# Designing a nanobody against a bacterial GCN5-like N-acetyltransferase

The target is a bacterial GCN5-like N-acetyltransferase: MPDMLVKLYDLPDNGALLERLRGEGITVKRAMTGDKQAIVDFVGHHFTDSWRNECETAFSPLPVHCYIAVKEGSVIGFACHDVVMKNFFGPTGVLDDYRGLGIGKALLLECLSAMRQNGYGYAIIGWVEDALPFYEKCVGAIAIPDSFPGVFRDMIKLG

The starting nanobody, numbered sequentially rather than by an antibody scheme: QVQLVETGGGLVQAGGSLRLSCATSGFTLSYYTAGWYRQAPGKERELVASIDPLGFIDYADSVKGRFTISRDNAKNTISLEMNSLKPDDTAVYYCNIESGRQALFGNWGQGTQVTVSS

Structure prediction before any mutation:
């Protein structure tokens, strides 16, 4: 259950995947500020209040640090970067009915590409649990030894 | 493939007891916050009880003192012992895991129906 390191200079191209998703009626794009409440509510409703808080934080900087997947005018997935910490990817989620279509990979690559363009050489994916093979396959991520609970040990639980 | 299968539901009279079981496979159970959730008709799904990777347990106020969550990592099971059941506990009960940073895999299972008669 490690954190993982990504070499941002080795990112695969996302163009073909984005085009395929668009052909299936799915658009992956950077969130716009005017949609903040809808996206934050989507995250809190379908996932967790902790992720709602982080997603909300993604709307403070310009450009916005949140990407969304949209189908038929509805948000069906999201990913954030630089919200829990600088240089971190996450949180990210895709609605159950839309998993297995490559949306998670598309969101990941859009966030990581934005981080590369912001001047990062590497990115961290935190708290990957059993998602390690997904990140290895998608972006060649490398496990960081002895990284659990890592920086997340500083979180408090408000129970 | 991530799987969670709920069993142990049924019809019980108020004041009675049930034990729910959740068989898990396809992931390392000890890495996750494991939880029991319930959804009554026309209501949103709500967290009932959770146990995190460090062993911290949390209960919804409505079940505190009556329900006990436990986890057996060797058997890949999550259990919910429900005592002093009330009609308001009537719902479909689901187990799930709460990922810390990504929700890209897995689905909610079918759940197990708990019906408490007055």
């Amino acid at each position: 259950m490690p954190d993982m390191l990504v070499k941002l200079y080795d990112l695969p191209d996302n163009g073909a995947l984005l085009e395929r998703l668009r052909g299936e009626g799915i658009t992956v794009k950077r969130a716009m500020t005017g949609d903040k409440q809808a996206i934050v509510d989507f995250v809190g409703h379908h996932f967790t209040d902790s992720w709602r808080n982080e997603c909300e934080t993604a709307f403070s900087p310009l450009p916005v640090h949140c990407y969304i997947a949209v189908k038929e005018g509805s948000v069906i997935g999201f990913a954030c970067h630089d919200v829990v910490m600088k240089n971190f990817f996450g949180p990210t989620g895709v609605l159950d009915d839309y998993r297995g279509l490559g949306i998670g990979k598309a969101l990941l690559l859009e966030c990581l590409s934005a981080m590369r363009q912001n001047g990062y050489g590497y990115a961290i994916i935190g708290w990957v649990e059993d998602a390690l093979p997904f990140y290895e396959k998608c972006v060649g991520a490398i496990a960081i030894p002895d990284s659990f609970p890592g920086v997340f040990r500083d979180m408090i639980k408000l129970g | 493939q991530v799987q969670l299968v709920e069993t142990g539901g049924g019809l019980v009279q108020a004041g009675g007891s049930l034990r729910l079981s959740c068989a898990t496979s396809g992931f390392t159970l000890s890495y996750y916050t494991a939880g029991w959730y319930r959804q009554a008709p026309g209501k949103e799904r709500e967290l009932v009880a959770s146990i995190d990777p460090l062993g911290f347990i949390d209960y919804a106020d409505s079940v505190k003192g009556r329900f006990t969550i436990s986890r057996d990592n060797a058997k890949n099971t999550i259990s919910l012992e429900m005592n002093s059941l009330k009609p308001d506990d009537t719902a479909v009960y689901y187990c799930n895991i709460e990922s810390g940073r990504q929700a890209l895999f897995g689905n909610w299972g079918q759940g197990t129906q708990v019906t408490v008669s007055s």

All structures and binding outcomes described here are computed, not measured.

## CDR1

Round 1 makes Y31E/Y32F in CDR1, and predicted binding is about the same. One tyrosine becomes an acid and the other loses its hydroxyl, but the nanobody cannot be placed reliably on the target before or after, so there are no contacts to interpret. The starting sequence stays.

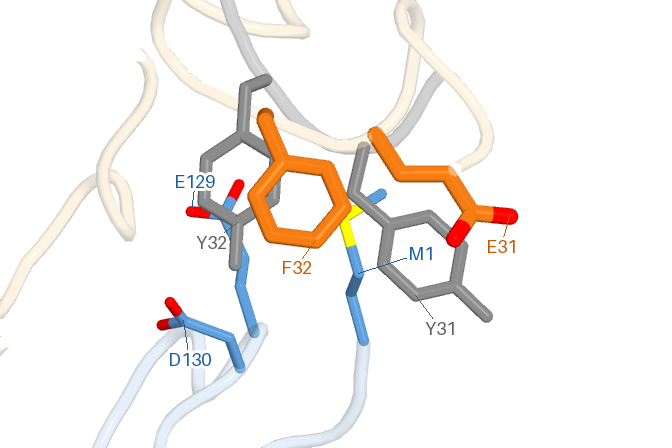
Y31E/Y32F, with old side chains in gray, new ones in orange and target residues M1, E129 and D130 in blue. Only one of the repeated predictions is pictured each time, with dashes for its possible hydrogen bonds; the discussion ignores those that don't recur across predictions.

Round 2 tries Y32R alone, which is predicted to boost binding. The nanobody now takes a defined pose, in which its R32 lies against target E129 and D130 and forms a salt bridge with D130. A positive charge probably suits this acidic loop better than a neutral ring. This becomes the best design so far.

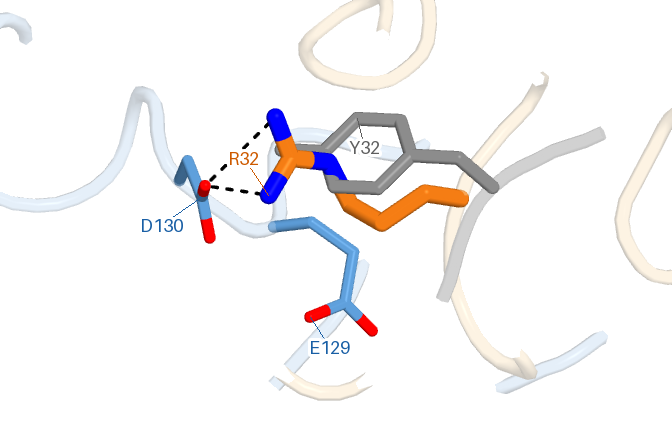
Y32R beside target E129 and D130.

## CDR3 and the target's strands

In round 3, the CDR3 pair S99R/L104W is disfavored by the calculation. Binder S99 only grazes target V128, D130 and A131, whereas binder L104 sits against target T92, G93, V94, G104 and F134. With both side chains enlarged, no dependable pose remains. Crowding is a plausible cause, though either substitution could be responsible, and neither is kept.

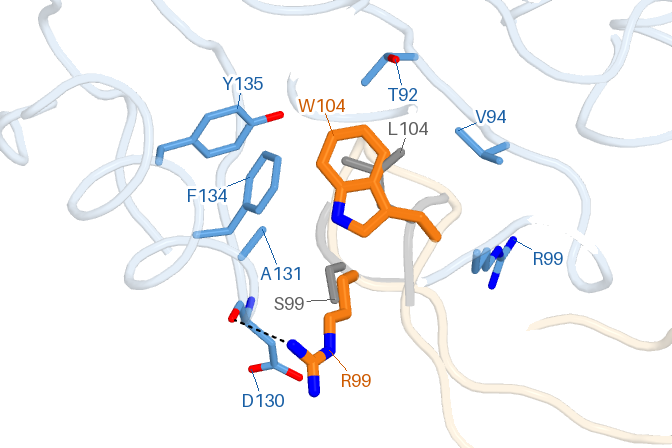
S99R/L104W among target residues including T92, V94, D130 and F134.

Round 4 introduces R101Y/F105I, also in CDR3, and the modelled interface deteriorates. Binder R101 forms a salt bridge with target E54 and lies against V84, W127 and F152, while binder F105 covers target A131 and F134. The variant gives up both that charge and the ring at 105, and its placement becomes uncertain. The two effects cannot be separated, and the pair is dropped.

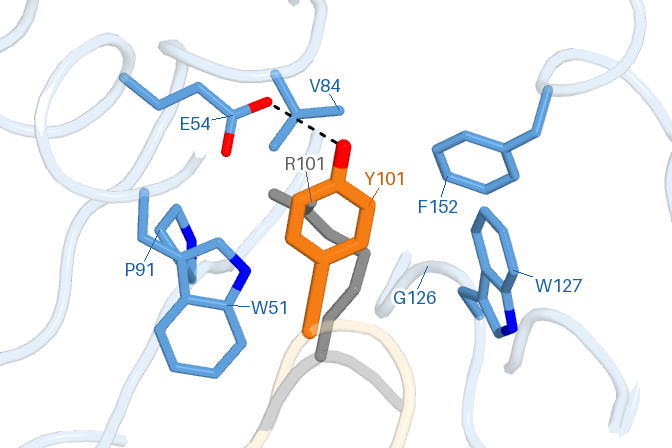
R101Y with target E54, V84, W127 and F152.

Round 5 combines R32Y in CDR1 with L104G in CDR3 and is strongly disfavored. Restoring tyrosine removes the charge that pairs with target D130, and glycine leaves no side chain to rest on target V94 and F134. Either loss could explain why no clear pose emerges. The round 2 design remains the best so far.

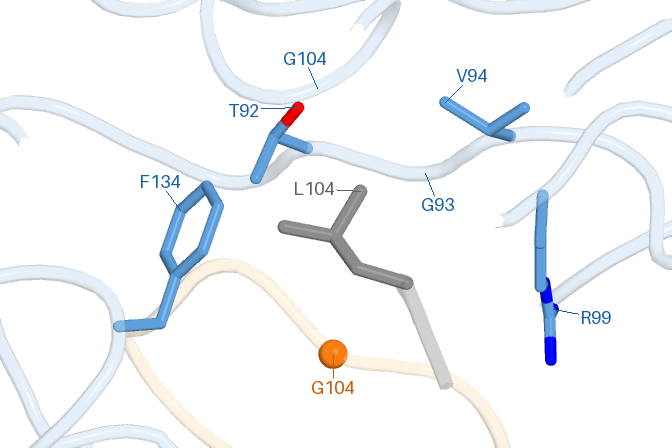
L104G, laid onto the earlier design's pose, with target T92, G93, V94 and F134.

## The three loops around target W127

Round 6 pairs F56Y in CDR2 with G100P in CDR3, and the modelled interface improves. Binder G100 only brushes target W51 and W127; the proline lies against W127, and its backbone accepts a hydrogen bond from W51. Binder F56 rests on target K157 and L158, whereas the tyrosine finds no consistent partner.

The pose also shifts. Binder V2 reaches target D130, and binder Y31 meets target W127 and L158. In exchange, binder R32 loses its salt bridge to target D130, binder E44 its hydrogen bond to target H46, and binder P53 its contact with target W127. Added nonpolar surface or a stiffer CDR3 may help, but neither substitution is tested alone. Both are carried forward.

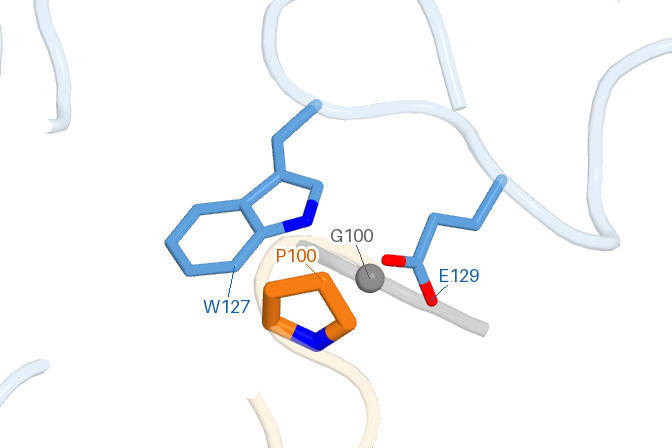
G100P next to target W127 and E129.

In round 7, R32W/P100G is predicted to diminish binding sharply. In the shifted pose, binder R32 forms a salt bridge with target E129, which tryptophan cannot reproduce, and glycine removes the ring that touches target W127. The variant has no reliable placement, perhaps because it gives up charge pairing and packing along the same target loop. It is set aside.

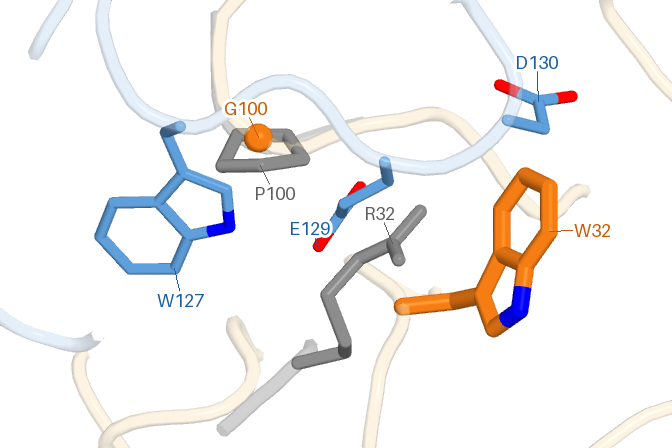
R32W/P100G with target W127, E129 and D130.

Round 8 makes L54E/R101Y, in CDR2 and CDR3, and the modelled interface deteriorates greatly. Binder L54 leans on target K157. Binder R101 pairs with target E54, donates a hydrogen bond to the backbone of target G90, and fits among V84, P91, W127 and F152. A new glutamate near a lysine might look attractive, but the variant yields no trustworthy pose and is not kept.

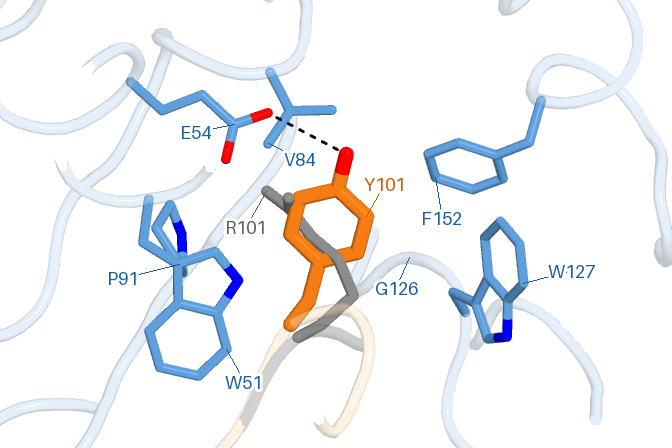
R101Y among target E54, V84, P91, W127 and F152.

Round 9 takes R101Y by itself, and the calculation disfavors it. This substitution is enough to unsettle the pose. Arginine probably fits because it can lie along the target's aromatic rings while offering a charge to target E54, and tyrosine can do only the first. The setback is smaller than in round 8, suggesting that L54E carries its own cost there. The round 6 design stays.

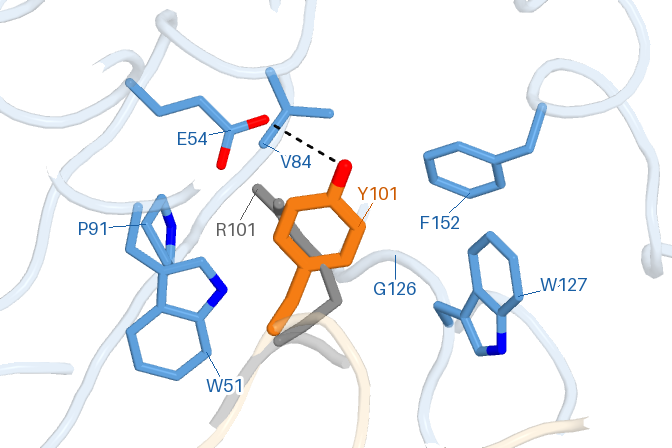
R101Y alongside target W51, E54, W127 and F152.

Round 10 brings Y31T in CDR1 together with L104K in CDR3, and predicted binding falls steeply. Binder Y31 spreads across target W127, F148 and L158, a surface that threonine is probably too short to cover. Lysine puts a charge where binder L104 meets the uncharged target patch of T92, G93, V94 and F134. No firm pose survives to show which matters more, and both are discarded.

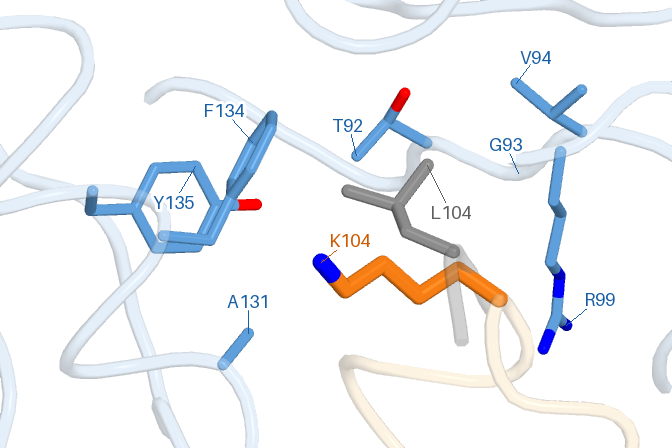
L104K near target T92, G93, V94 and F134.

Round 11 makes T28I in CDR1 and P100I in CDR3, a pair favored by the calculation. Binder T28 hardly reaches target M1, whereas I28 settles against target F148. Binder I100 keeps the backbone hydrogen bond to target W51 and the contact with W127, so proline's rigid ring is evidently not required. Nearby, binder R101 gains contact with target G126, and binder Q102 forms a hydrogen bond to the backbone of target W127. The gain could come from either loop, and the pair becomes the best design so far.

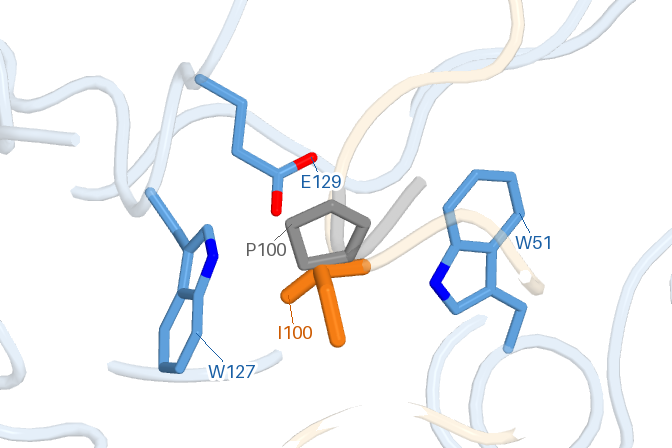
P100I with target W51, W127 and E129.

With G26T/Y31P in round 12, both in CDR1, the modelled interface deteriorates. Binder G26 has only a glancing contact with target M1, and threonine makes no lasting one. Binder P31 merely skims target W127 and L158, where tyrosine lies against both and against F148. CDR2 suffers too: binder P53 and L54 lose target K157, and L54 also loses target I156. The contacts point toward position 31, although it is not isolated. Neither substitution is retained.

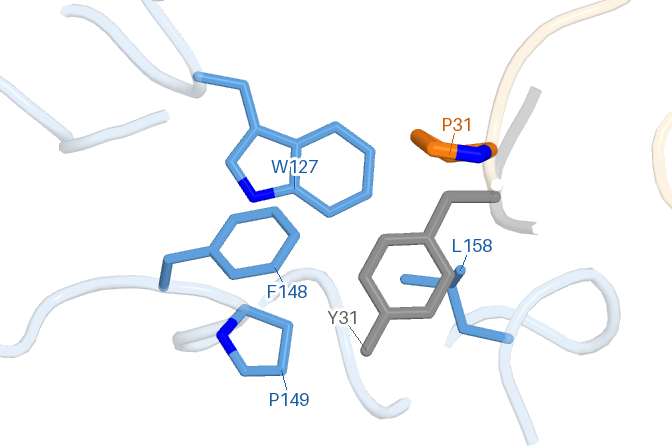
Y31P beside target W127, F148, P149 and L158.

## The CDR3 backbone and its neighbors

Round 13 tests T33D in CDR1 with A103L in CDR3, and the calculation strongly disfavors it. Binder T33 only just reaches target K157. Binder A103 tucks its methyl against target F47 and W51, while its backbone hydrogen-bonds to the backbones of target T92 and V94 and also to target R99. Leucine may be too large for so close an approach, although the new aspartate could also explain why the pose becomes uncertain. The pair is dropped.

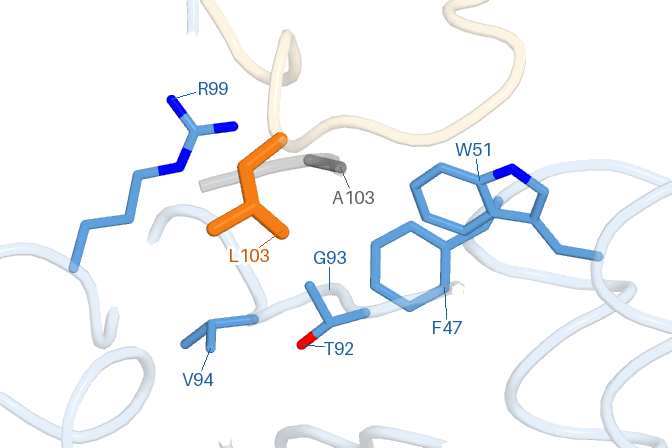
A103L among target F47, W51, T92, V94 and R99.

In round 14, the CDR3 pair A103I/F105Y is predicted to diminish binding greatly. Isoleucine branches right beside the backbone that pairs with the target's strand, and tyrosine adds a hydroxyl to the ring lying on target A131 and F134. Again the nanobody cannot be placed with confidence. A size limit at binder position 103 would fit this round and the previous one, but neither proves it. The round 11 design stands.

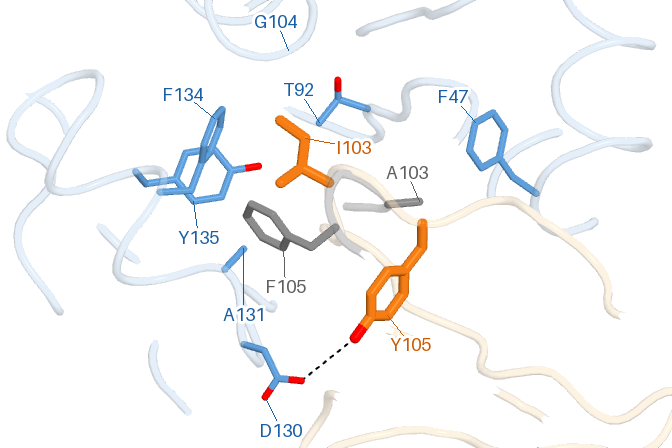
A103I/F105Y with target F47, T92, A131 and F134.

Round 15 changes adjacent CDR3 residues with I100G/R101Y, and the modelled interface deteriorates severely. Glycine removes a side chain from target W127, tyrosine forfeits the salt bridge to target E54, and no convincing pose results. The drop exceeds that of R101Y alone, which hints that a side chain at binder position 100 matters, though the parent designs differ. Neither substitution is kept.

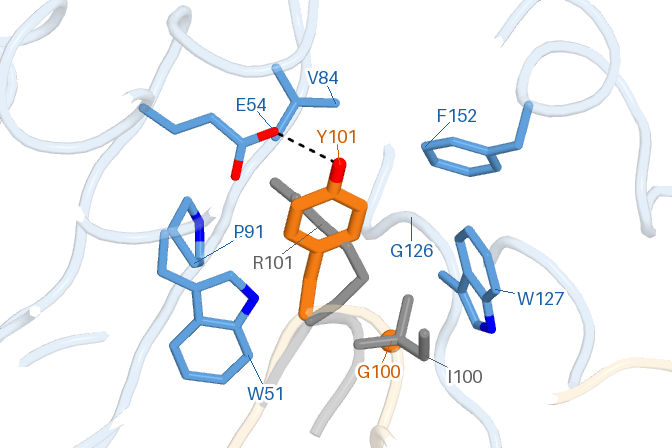
I100G/R101Y near target W51, E54, W127 and F152.

## CDR2 and the target's C-terminal tail

Round 16 makes L54F in CDR2 and I100F in CDR3, and the pair is predicted to boost binding greatly. Where binder L54 touches target I156 and K157, F54 lies against target W127, F152, M155 and K157, and its backbone hydrogen-bonds to that of target L158. Binder F100 keeps the interactions with target W51 and W127, adding contact with F152 and a backbone hydrogen bond to E129.

Elsewhere, binder R32 regains its salt bridge with target D130, and binder P53 moves from target K157 to W127. Binder Y31 leaves target L158 and gains a backbone hydrogen bond to W127, while binder I28 loses target F148. Both new rings meet target W127 and F152, so a shared aromatic cluster is a plausible explanation, with the credit belonging to the pair. Both are kept.

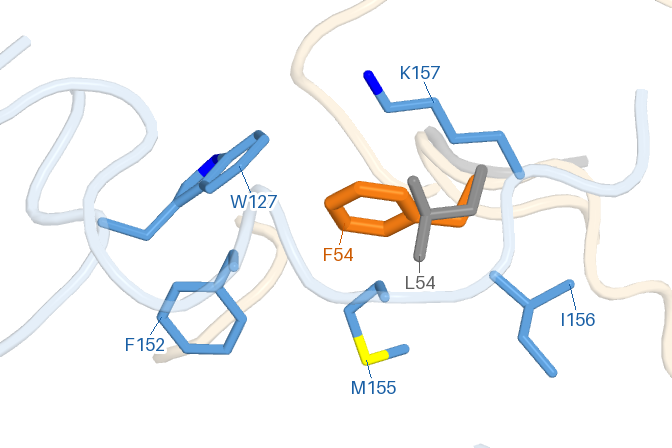
L54F, with the old binder laid onto the new pose, beside target W127, F152, M155, I156 and K157.

## What this target wants from a binder

The round 16 design is the best overall, and the calculation strongly favors it over the start. It carries T28I/Y32R/L54F/F56Y/G100F: QVQLVETGGGLVQAGGSLRLSCATSGFILSYRTAGWYRQAPGKERELVASIDPFGYIDYADSVKGRFTISRDNAKNTISLEMNSLKPDDTAVYYCNIESFRQALFGNWGQGTQVTVSS

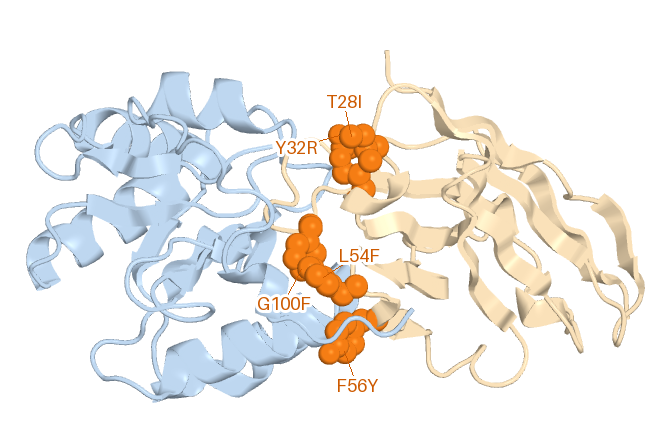
The whole final complex, with the target in pale blue, the binder in pale orange and side chains that differ from the start as orange spheres.

The predictions favor a CDR3 that pairs its backbone with the target strand at T92 and V94. On the binder, that goes with a small residue at 103, leucine at 104 against target V94 and F134, and phenylalanine at 105 over target A131 and F134. Binder Q102 adds hydrogen bonds to target Y135 and the backbones of W127 and V128.

The clearest evidence, from single substitutions, is for arginine at binder positions 101 and 32. The first pairs with target E54 amid nonpolar side chains, and the second with target E129 and D130.

Around target W127, the predictions favor aromatic binder residues at 31, 54 and 100. Binder I28 and Y56 are less certain, since each arrives with another substitution, although Y56 ends up against target L158.

The calculations argue against replacing either arginine with a neutral ring. On the weaker evidence of paired substitutions, they also disfavor bulk at binder position 103, a return to glycine at 100, an acid at 54, loss of the ring at 31, and glycine, lysine or tryptophan at 104.